# Shaping a minibinder for a YdhG-like domain

How can a small helical protein satisfy a surface that mixes oily side chains, hydroxyl groups and positive charges? That is the problem posed by this site on the YdhG-like domain-containing protein from Micrococcales. All structures and outcomes here are computed predictions, and real binding may differ.

Target sequence: MTDIDEFLARVAPAKRRRDAERLISLMRDVTGEDPALTGSIIGFGSYHYRYASGREGDGPAAAFAPRKAATTIYLMDGVATHEEDLAQLGPHTTGVGCLYVKDLEACDLETLRRIIARSYATLTAGVMGNRASDA

Starting binder: GEEEKKAKKLVERLKKLVEEKIISKKMQKAAKKEIQDFAKGPIASKEAIEKLAEKVGDLIAMEALKRGDTSFNPDKFVEEVLQ

Here is the predicted structure of the unmutated complex.
Amino acid sequence: MTDIDEFLARVAPAKRRRDAERLISLMRDVTGEDPALTGSIIGFGSYHYRYASGREGDGPAAAFAPRKAATTIYLMDGVATHEEDLAQLGPHTTGVGCLYVKDLEACDLETLRRIIARSYATLTAGVMGNRASDA
Amino acid sequence: GEEEKKAKKLVERLKKLVEEKIISKKMQKAAKKEIQDFAKGPIASKEAIEKLAEKVGDLIAMEALKRGDTSFNPDKFVEEVLQ
Repeated sequence: MTDIDEFLARVAPAKRRRDAERLISLMRDVTGEDPALTGSIIGFGSYHYRYASGREGDGPAAAFAPRKAATTIYLMDGVATHEEDLAQLGPHTTGVGCLYVKDLEACDLETLRRIIARSYATLTAGVMGNRASDA
Repeated sequence: GEEEKKAKKLVERLKKLVEEKIISKKMQKAAKKEIQDFAKGPIASKEAIEKLAEKVGDLIAMEALKRGDTSFNPDKFVEEVLQ
């Protein structure tokens, strides 16, 4: 039994767990990568970034976390570039770099696939110019 | 009442944590806006308080993910903040 299998067994309610399983399948397909669990975040692949300070690092290029209130899908390229697809997605809310979905079955999964694929492609296309100390 | 007092304490705690844990000024400003919008809102329910804590935790997680820091657990963060 993998650490992801153990983590999923603890995810509640069943709807949240079902959505997490669907997202793992979707993100595995889009990214070609296996999931890796860190705490409560499930990540796929890697992207490189450089802060304005010159610090560099790598993070997962696609990631989500099943949360009590919603599934959080992390869009490290931001939500603004996805505005048109978000309007077609179905029920959701957003924060800075975060897409929140309470029920994937109420959403258009092909639209969600496009959002995740676009984000993944943007993040893996080269060094992301993210700034740790943006003014 | 007791719920208002808890909400005010949460707001103060979250603002402090945002300043400590979020390096990006853009994300820090966004997180502070979430907290301030909550503080201006109507009656603070238990569910609204938990939702705010989850949103702030997600912003911290986002910052941690950007720098390759995988040690931050947003669920654990929420549990600790709501104690």

Each design applies its changes to the running best, initially the starting binder.

## 1. What does changing aspartate 58 to leucine do?

The modelled interface deteriorates sharply. Asp58, on the binder's third helix, forms a salt bridge with target Arg67 and hydrogen bonds to target Thr72 and Tyr74. Leucine can do neither, which probably explains why the variant cannot be placed reliably.

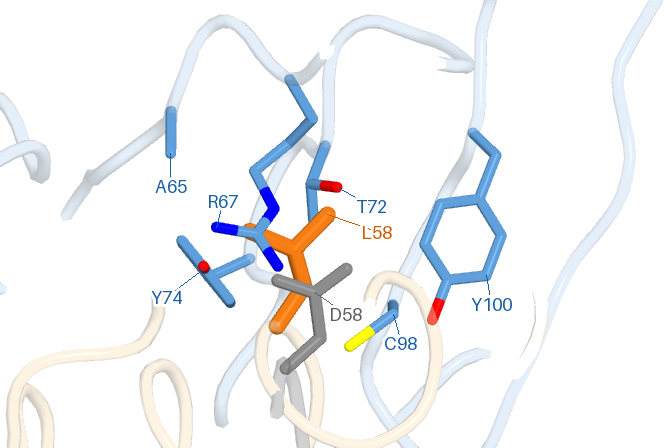
Aspartate 58 (gray) to leucine (orange), overlaid on the earlier pose, with target Arg67, Thr72 and Tyr74 in blue. Only one of the repeated predictions is pictured each time, with dashes for its possible hydrogen bonds; some don't hold up in repeat predictions, and the text doesn't count them.

## 2. How does alanine 61 to histidine fare?

The modelled interface deteriorates. Binder Ala61, in helix 3, only grazes target Ile41 and Tyr74. With histidine the binding arrangement becomes uncertain, perhaps because the ring needs more room.

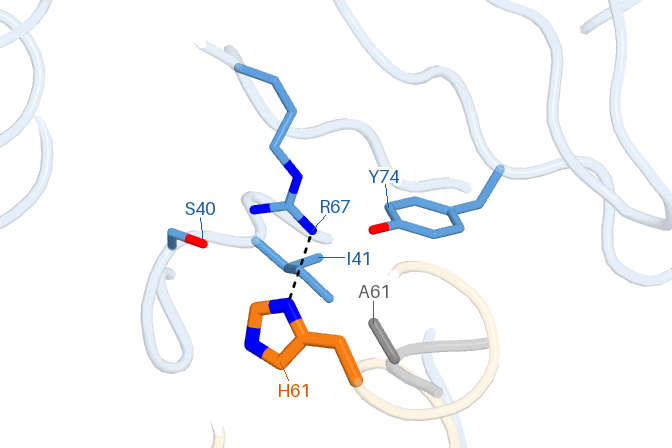
Alanine 61 to histidine, beside target Ile41 and Tyr74.

## 3. What follows from leucine 65 to lysine?

This design deteriorates markedly in the model. Leu65, further along binder helix 3, rests against target Ile41 and Pro60. Lysine yields no dependable pose, plausibly because burying a charge on this nonpolar patch is costly.

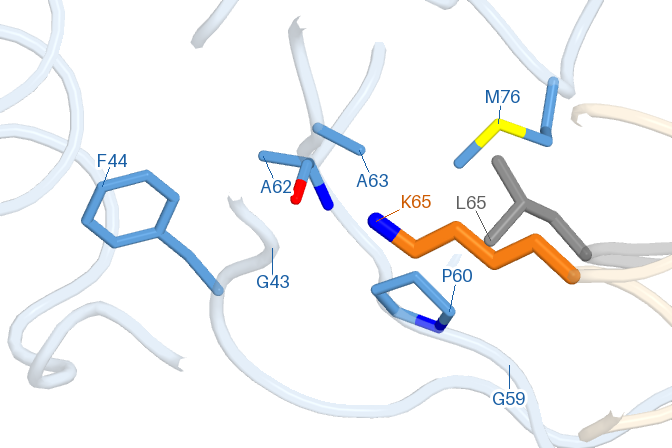
Leucine 65 to lysine, overlaid on the earlier pose, near target Pro60 and Met76.

## 4. Does lysine 55 to arginine matter?

The modelled interface improves, making this the running best. Both side chains reach from helix 3 to target Tyr100, but arginine adds a hydrogen bond to target Thr93, a likely source of the gain. Binder Lys51 also ceases to crowd the similarly charged target Lys102.

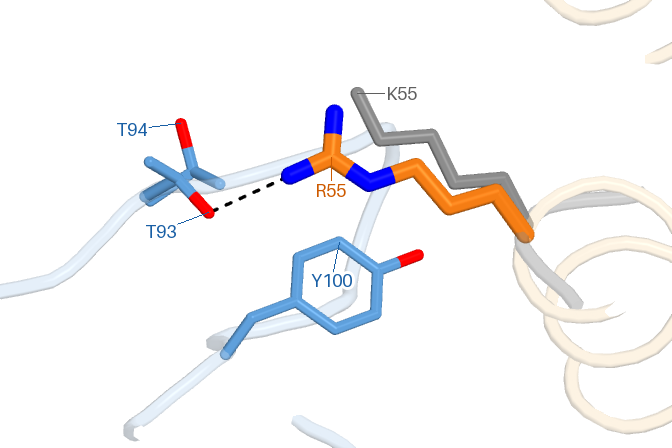
Lysine 55 to arginine, with target Thr93, Thr94 and Tyr100.

## 5. What about methionine 27 to isoleucine with arginine 67 to lysine?

Together they improve the modelled interface, and both are kept. In binder helix 2, Ile27 touches target Val96 more lightly than methionine does. In helix 3, Lys67 trades a backbone hydrogen bond to target Tyr49 for packing against target Tyr51, close to the positive target Arg55. Binder Met62 gains contact with target Val96, while binder Asn73 loses its hydrogen bond to target Ser40. These mixed effects give no clear explanation, and neither change can be credited alone.

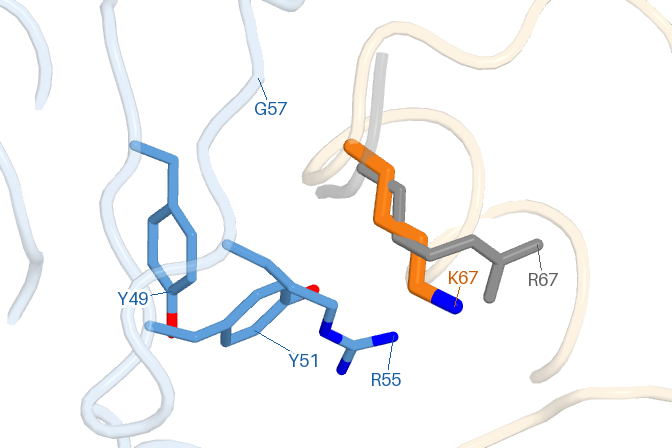
Arginine 67 to lysine, near target Tyr49, Tyr51 and Arg55.

## 6. Where does alanine 61 to isoleucine lead?

The modelled interface deteriorates. Alanine now lies against target Tyr74, and isoleucine reaches target Ile41 as well, but binder Lys51 and Glu54 lose some packing. As with histidine, extra bulk may disturb how the helix sits.

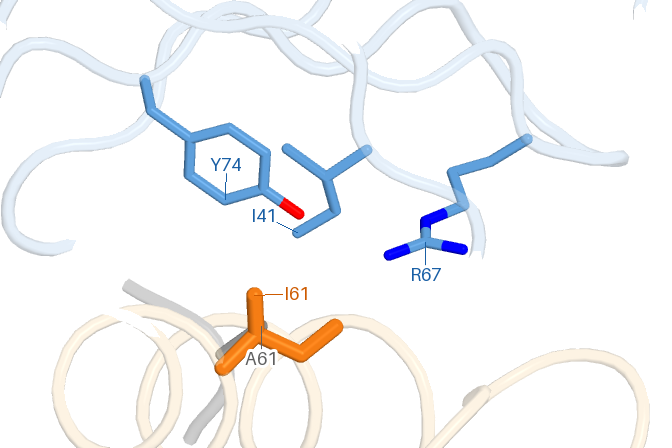
Alanine 61 to isoleucine, with target Ile41, Arg67 and Tyr74.

## 7. What comes of aspartate 58 to glutamate with threonine 70 to valine?

The modelled interface deteriorates badly, and no reliable pose emerges. Glutamate keeps the charge but may overshoot target Arg67, Thr72 and Tyr74. Valine removes a hydroxyl from the binder loop that meets target Thr38. Either change could be responsible.

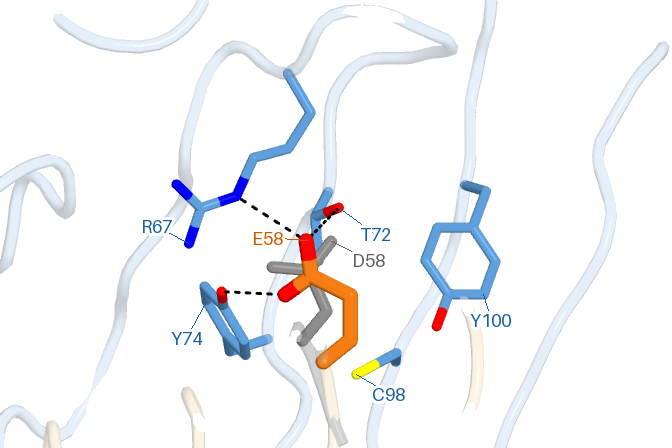
Aspartate 58 to glutamate, among target Arg67, Thr72 and Tyr74.

## 8. How does the site respond to leucine 59 to lysine?

A large deterioration of the modelled interface follows. Leu59 in binder helix 3 covers target Val96, whereas the lysine variant has no convincing placement. Valine probably offers nothing to repay stripping water from a charged group.

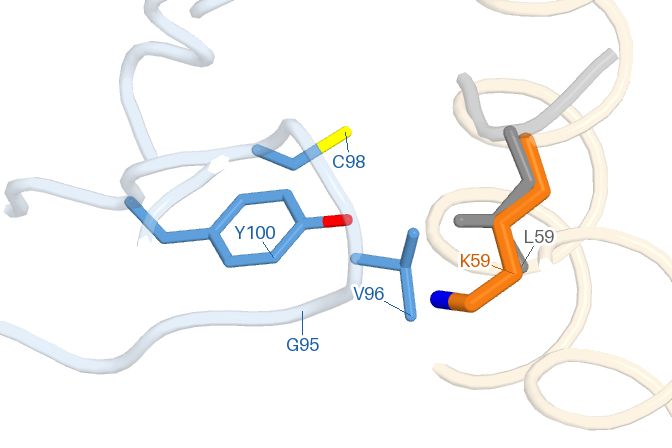
Leucine 59 to lysine, beside target Gly95 and Val96.

## 9. What is the effect of lysine 67 to glutamate?

The modelled interface deteriorates steeply. Glutamate forms a salt bridge with target Arg55 and restores the backbone hydrogen bond to target Tyr49, so its new contacts do not explain the result. Lost packing may matter more: this residue leaves target Tyr51, and binder Leu59 leaves target Val96.

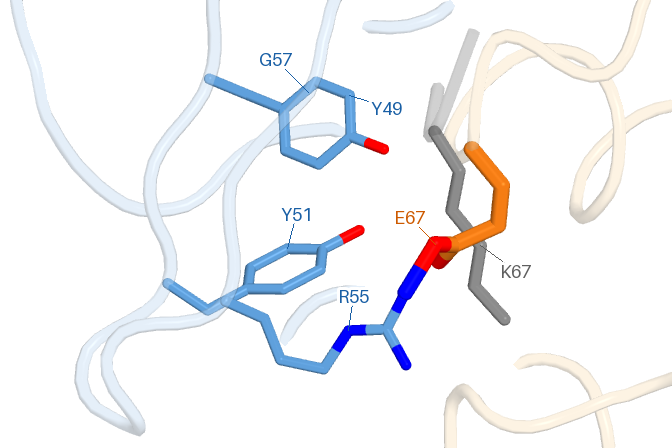
Lysine 67 to glutamate, with target Tyr49, Tyr51 and Arg55.

## 10. How do alanine 30 to lysine and glutamate 54 to lysine fare together?

The modelled interface deteriorates greatly, leaving the pose uncertain. Ala30 in binder helix 2 sits against target Val96, while Glu54 in helix 3 lies along target Arg67 and Lys68 and hydrogen bonds to the backbone of target Lys68 and Ala69. Lysine could be unsuitable in either setting, one oily and the other positive, and the effects cannot be separated.

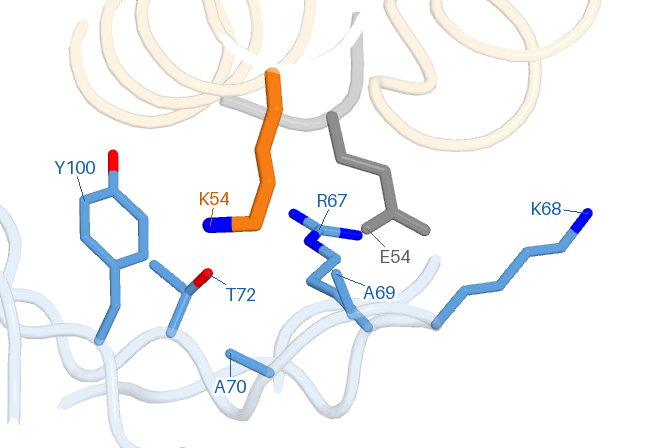
Glutamate 54 to lysine, near target Arg67, Lys68 and Ala69.

## 11. What does arginine 55 to glutamate do?

It makes the modelled interface deteriorate severely. Arginine's hydrogen bond to target Thr93 and packing against target Tyr100 give way to an unreliable pose. The shorter, negative side chain probably cannot reproduce those interactions.

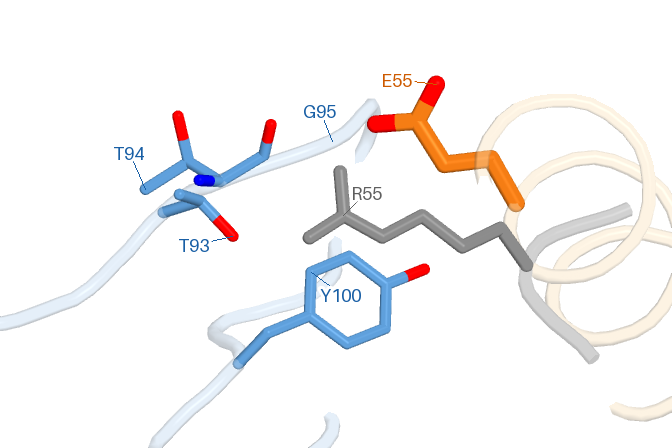
Arginine 55 to glutamate, beside target Thr93 and Tyr100.

## 12. Does asparagine 73 to aspartate make a difference?

The modelled interface improves, and the change joins the running best. In this binder loop, asparagine only brushes target Gly39 and Ser40, whereas aspartate settles against the glycine and hydrogen bonds to the serine. A carboxylate is a strong hydrogen bond acceptor, which may account for the gain.

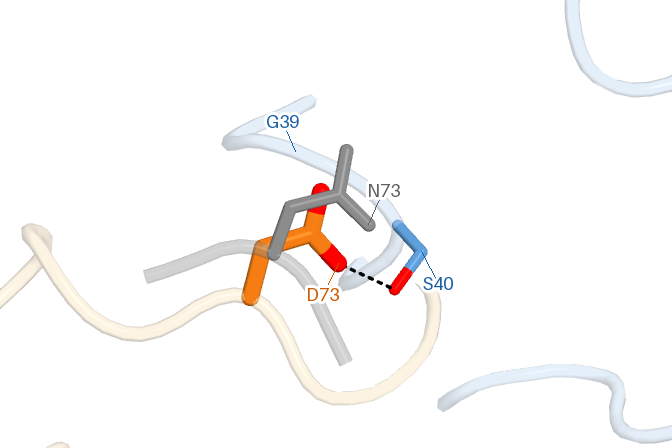
Asparagine 73 to aspartate, with target Gly39 and Ser40.

## 13. What happens with methionine 62 to tryptophan?

The modelled interface holds about steady, so methionine stays. From helix 3, both residues contact target Tyr74, Val96, Gly97 and Cys98. Tryptophan adds a hydrogen bond to the backbone of target Leu75, possibly offset by binder Ala30 and Lys67 losing packing against target Val96 and Tyr49, respectively.

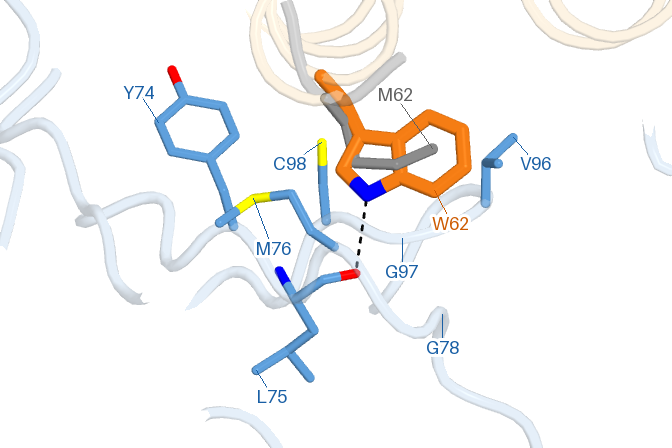
Methionine 62 to tryptophan, among target Tyr74, Leu75, Val96 and Cys98.

## 14. Where does lysine 51 to glutamate lead?

The modelled interface improves, giving a new running best. This helix 3 position keeps its contact with target Ala69 and gains a salt bridge with target Lys102, while the backbone of binder Arg55 gains a hydrogen bond to target Tyr100. These gains seem to outweigh contacts lost at binder Ala61, Lys66 and Lys67.

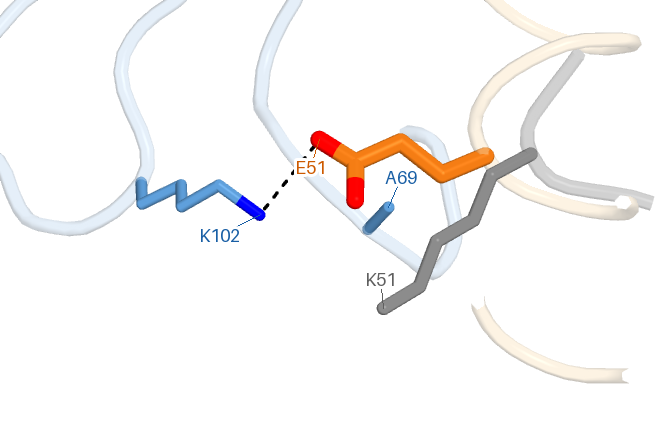
Lysine 51 to glutamate, beside target Ala69 and Lys102.

## 15. How does aspartate 58 to glutamine fare?

The modelled interface deteriorates sharply. Glutamine retains the hydrogen bonds to target Thr72 and Tyr74 but lacks the salt bridge with target Arg67. That suggests the charge matters, although the added length may also contribute.

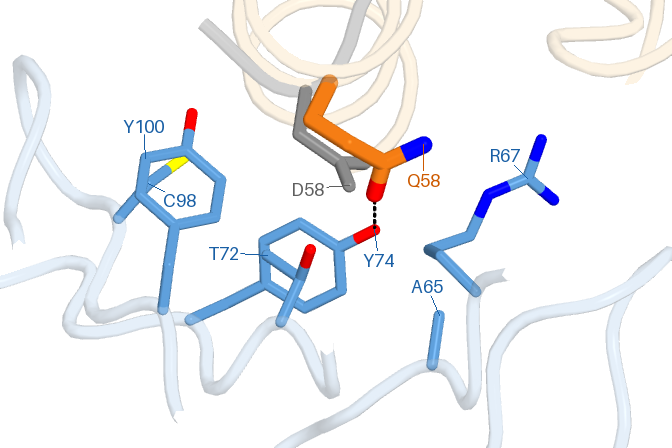
Aspartate 58 to glutamine, with target Arg67, Thr72, Tyr74 and Tyr100.

## 16. What comes of glutamate 34 to methionine?

The result is a large deterioration in the modelled interface. Glu34 in binder helix 2 just skims target Thr94 and Gly95, and methionine makes no lasting contact. Binder Arg55 loses its hydrogen bond to the backbone of target Thr94, but the contacts hardly explain so great an effect.

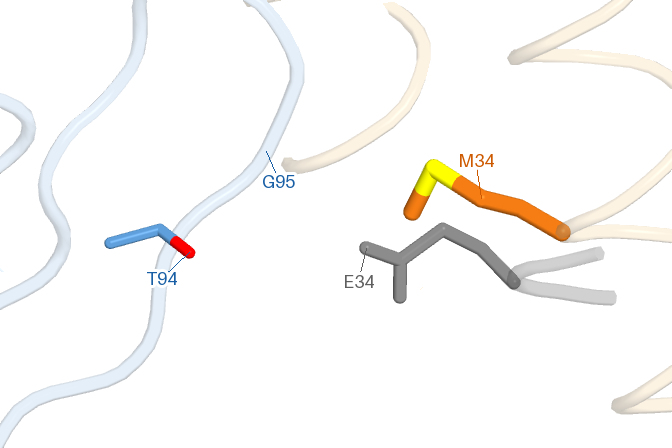
Glutamate 34 to methionine, near target Thr94 and Gly95.

## 17. What about arginine 55 to lysine with leucine 65 to methionine?

With this pair, the modelled interface deteriorates. Methionine keeps leucine's partners, target Ile41, Pro60, Tyr74 and Met76. Lysine still leans on target Tyr100 but loses the hydrogen bonds to it and to target Thr93 and Thr94. Design 4 suggests that losing arginine contributes, though a cost from methionine cannot be excluded.

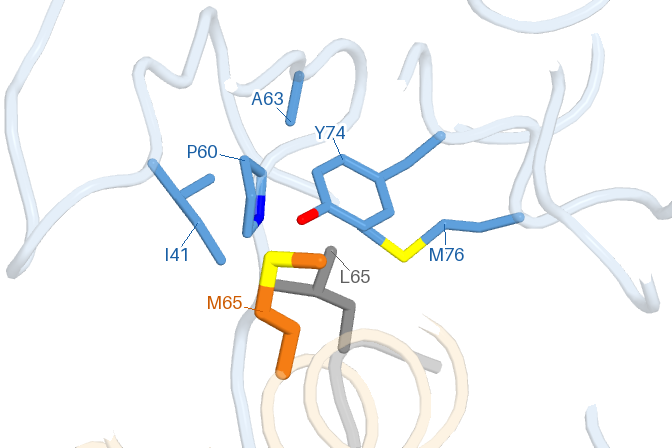
Leucine 65 to methionine, among target Ile41, Pro60, Tyr74 and Met76.

## What does this target want from a binder?

Design 14 is the overall best, with a modelled interface greatly improved over the start. It carries methionine 27 to isoleucine, lysine 51 to glutamate, lysine 55 to arginine, arginine 67 to lysine and asparagine 73 to aspartate.

Final binder: GEEEKKAKKLVERLKKLVEEKIISKKIQKAAKKEIQDFAKGPIASKEAIEELAERVGDLIAMEALKKGDTSFDPDKFVEEVLQ

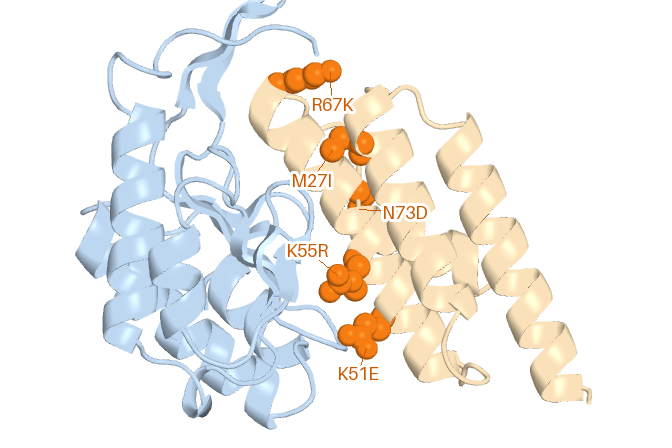
The final complex, with the target pale blue, the binder pale orange and the changed side chains as orange spheres.

The predictions favor an interface carried by binder helix 3. Aspartate at 58 engages target Arg67, Thr72 and Tyr74, and arginine at 55 reaches target Thr93, Thr94 and Tyr100. Binder glutamates at 50, 51 and 54 complement the target's positive loops, while aspartate at 73 hydrogen bonds to target Ser40.

They also favor nonpolar packing: binder Leu59 against target Val96, binder Leu65 against target Ile41 and Pro60, and methionine or tryptophan at 62, beside a small alanine at 61.

On the binder, the predictions argue against lysine at 59 or 65, bulk at 61, glutamate at 55 or 67, methionine at 34 and replacing Asp58. An added salt bridge or hydrogen bond is best judged alongside whatever the rest of the interface gives up.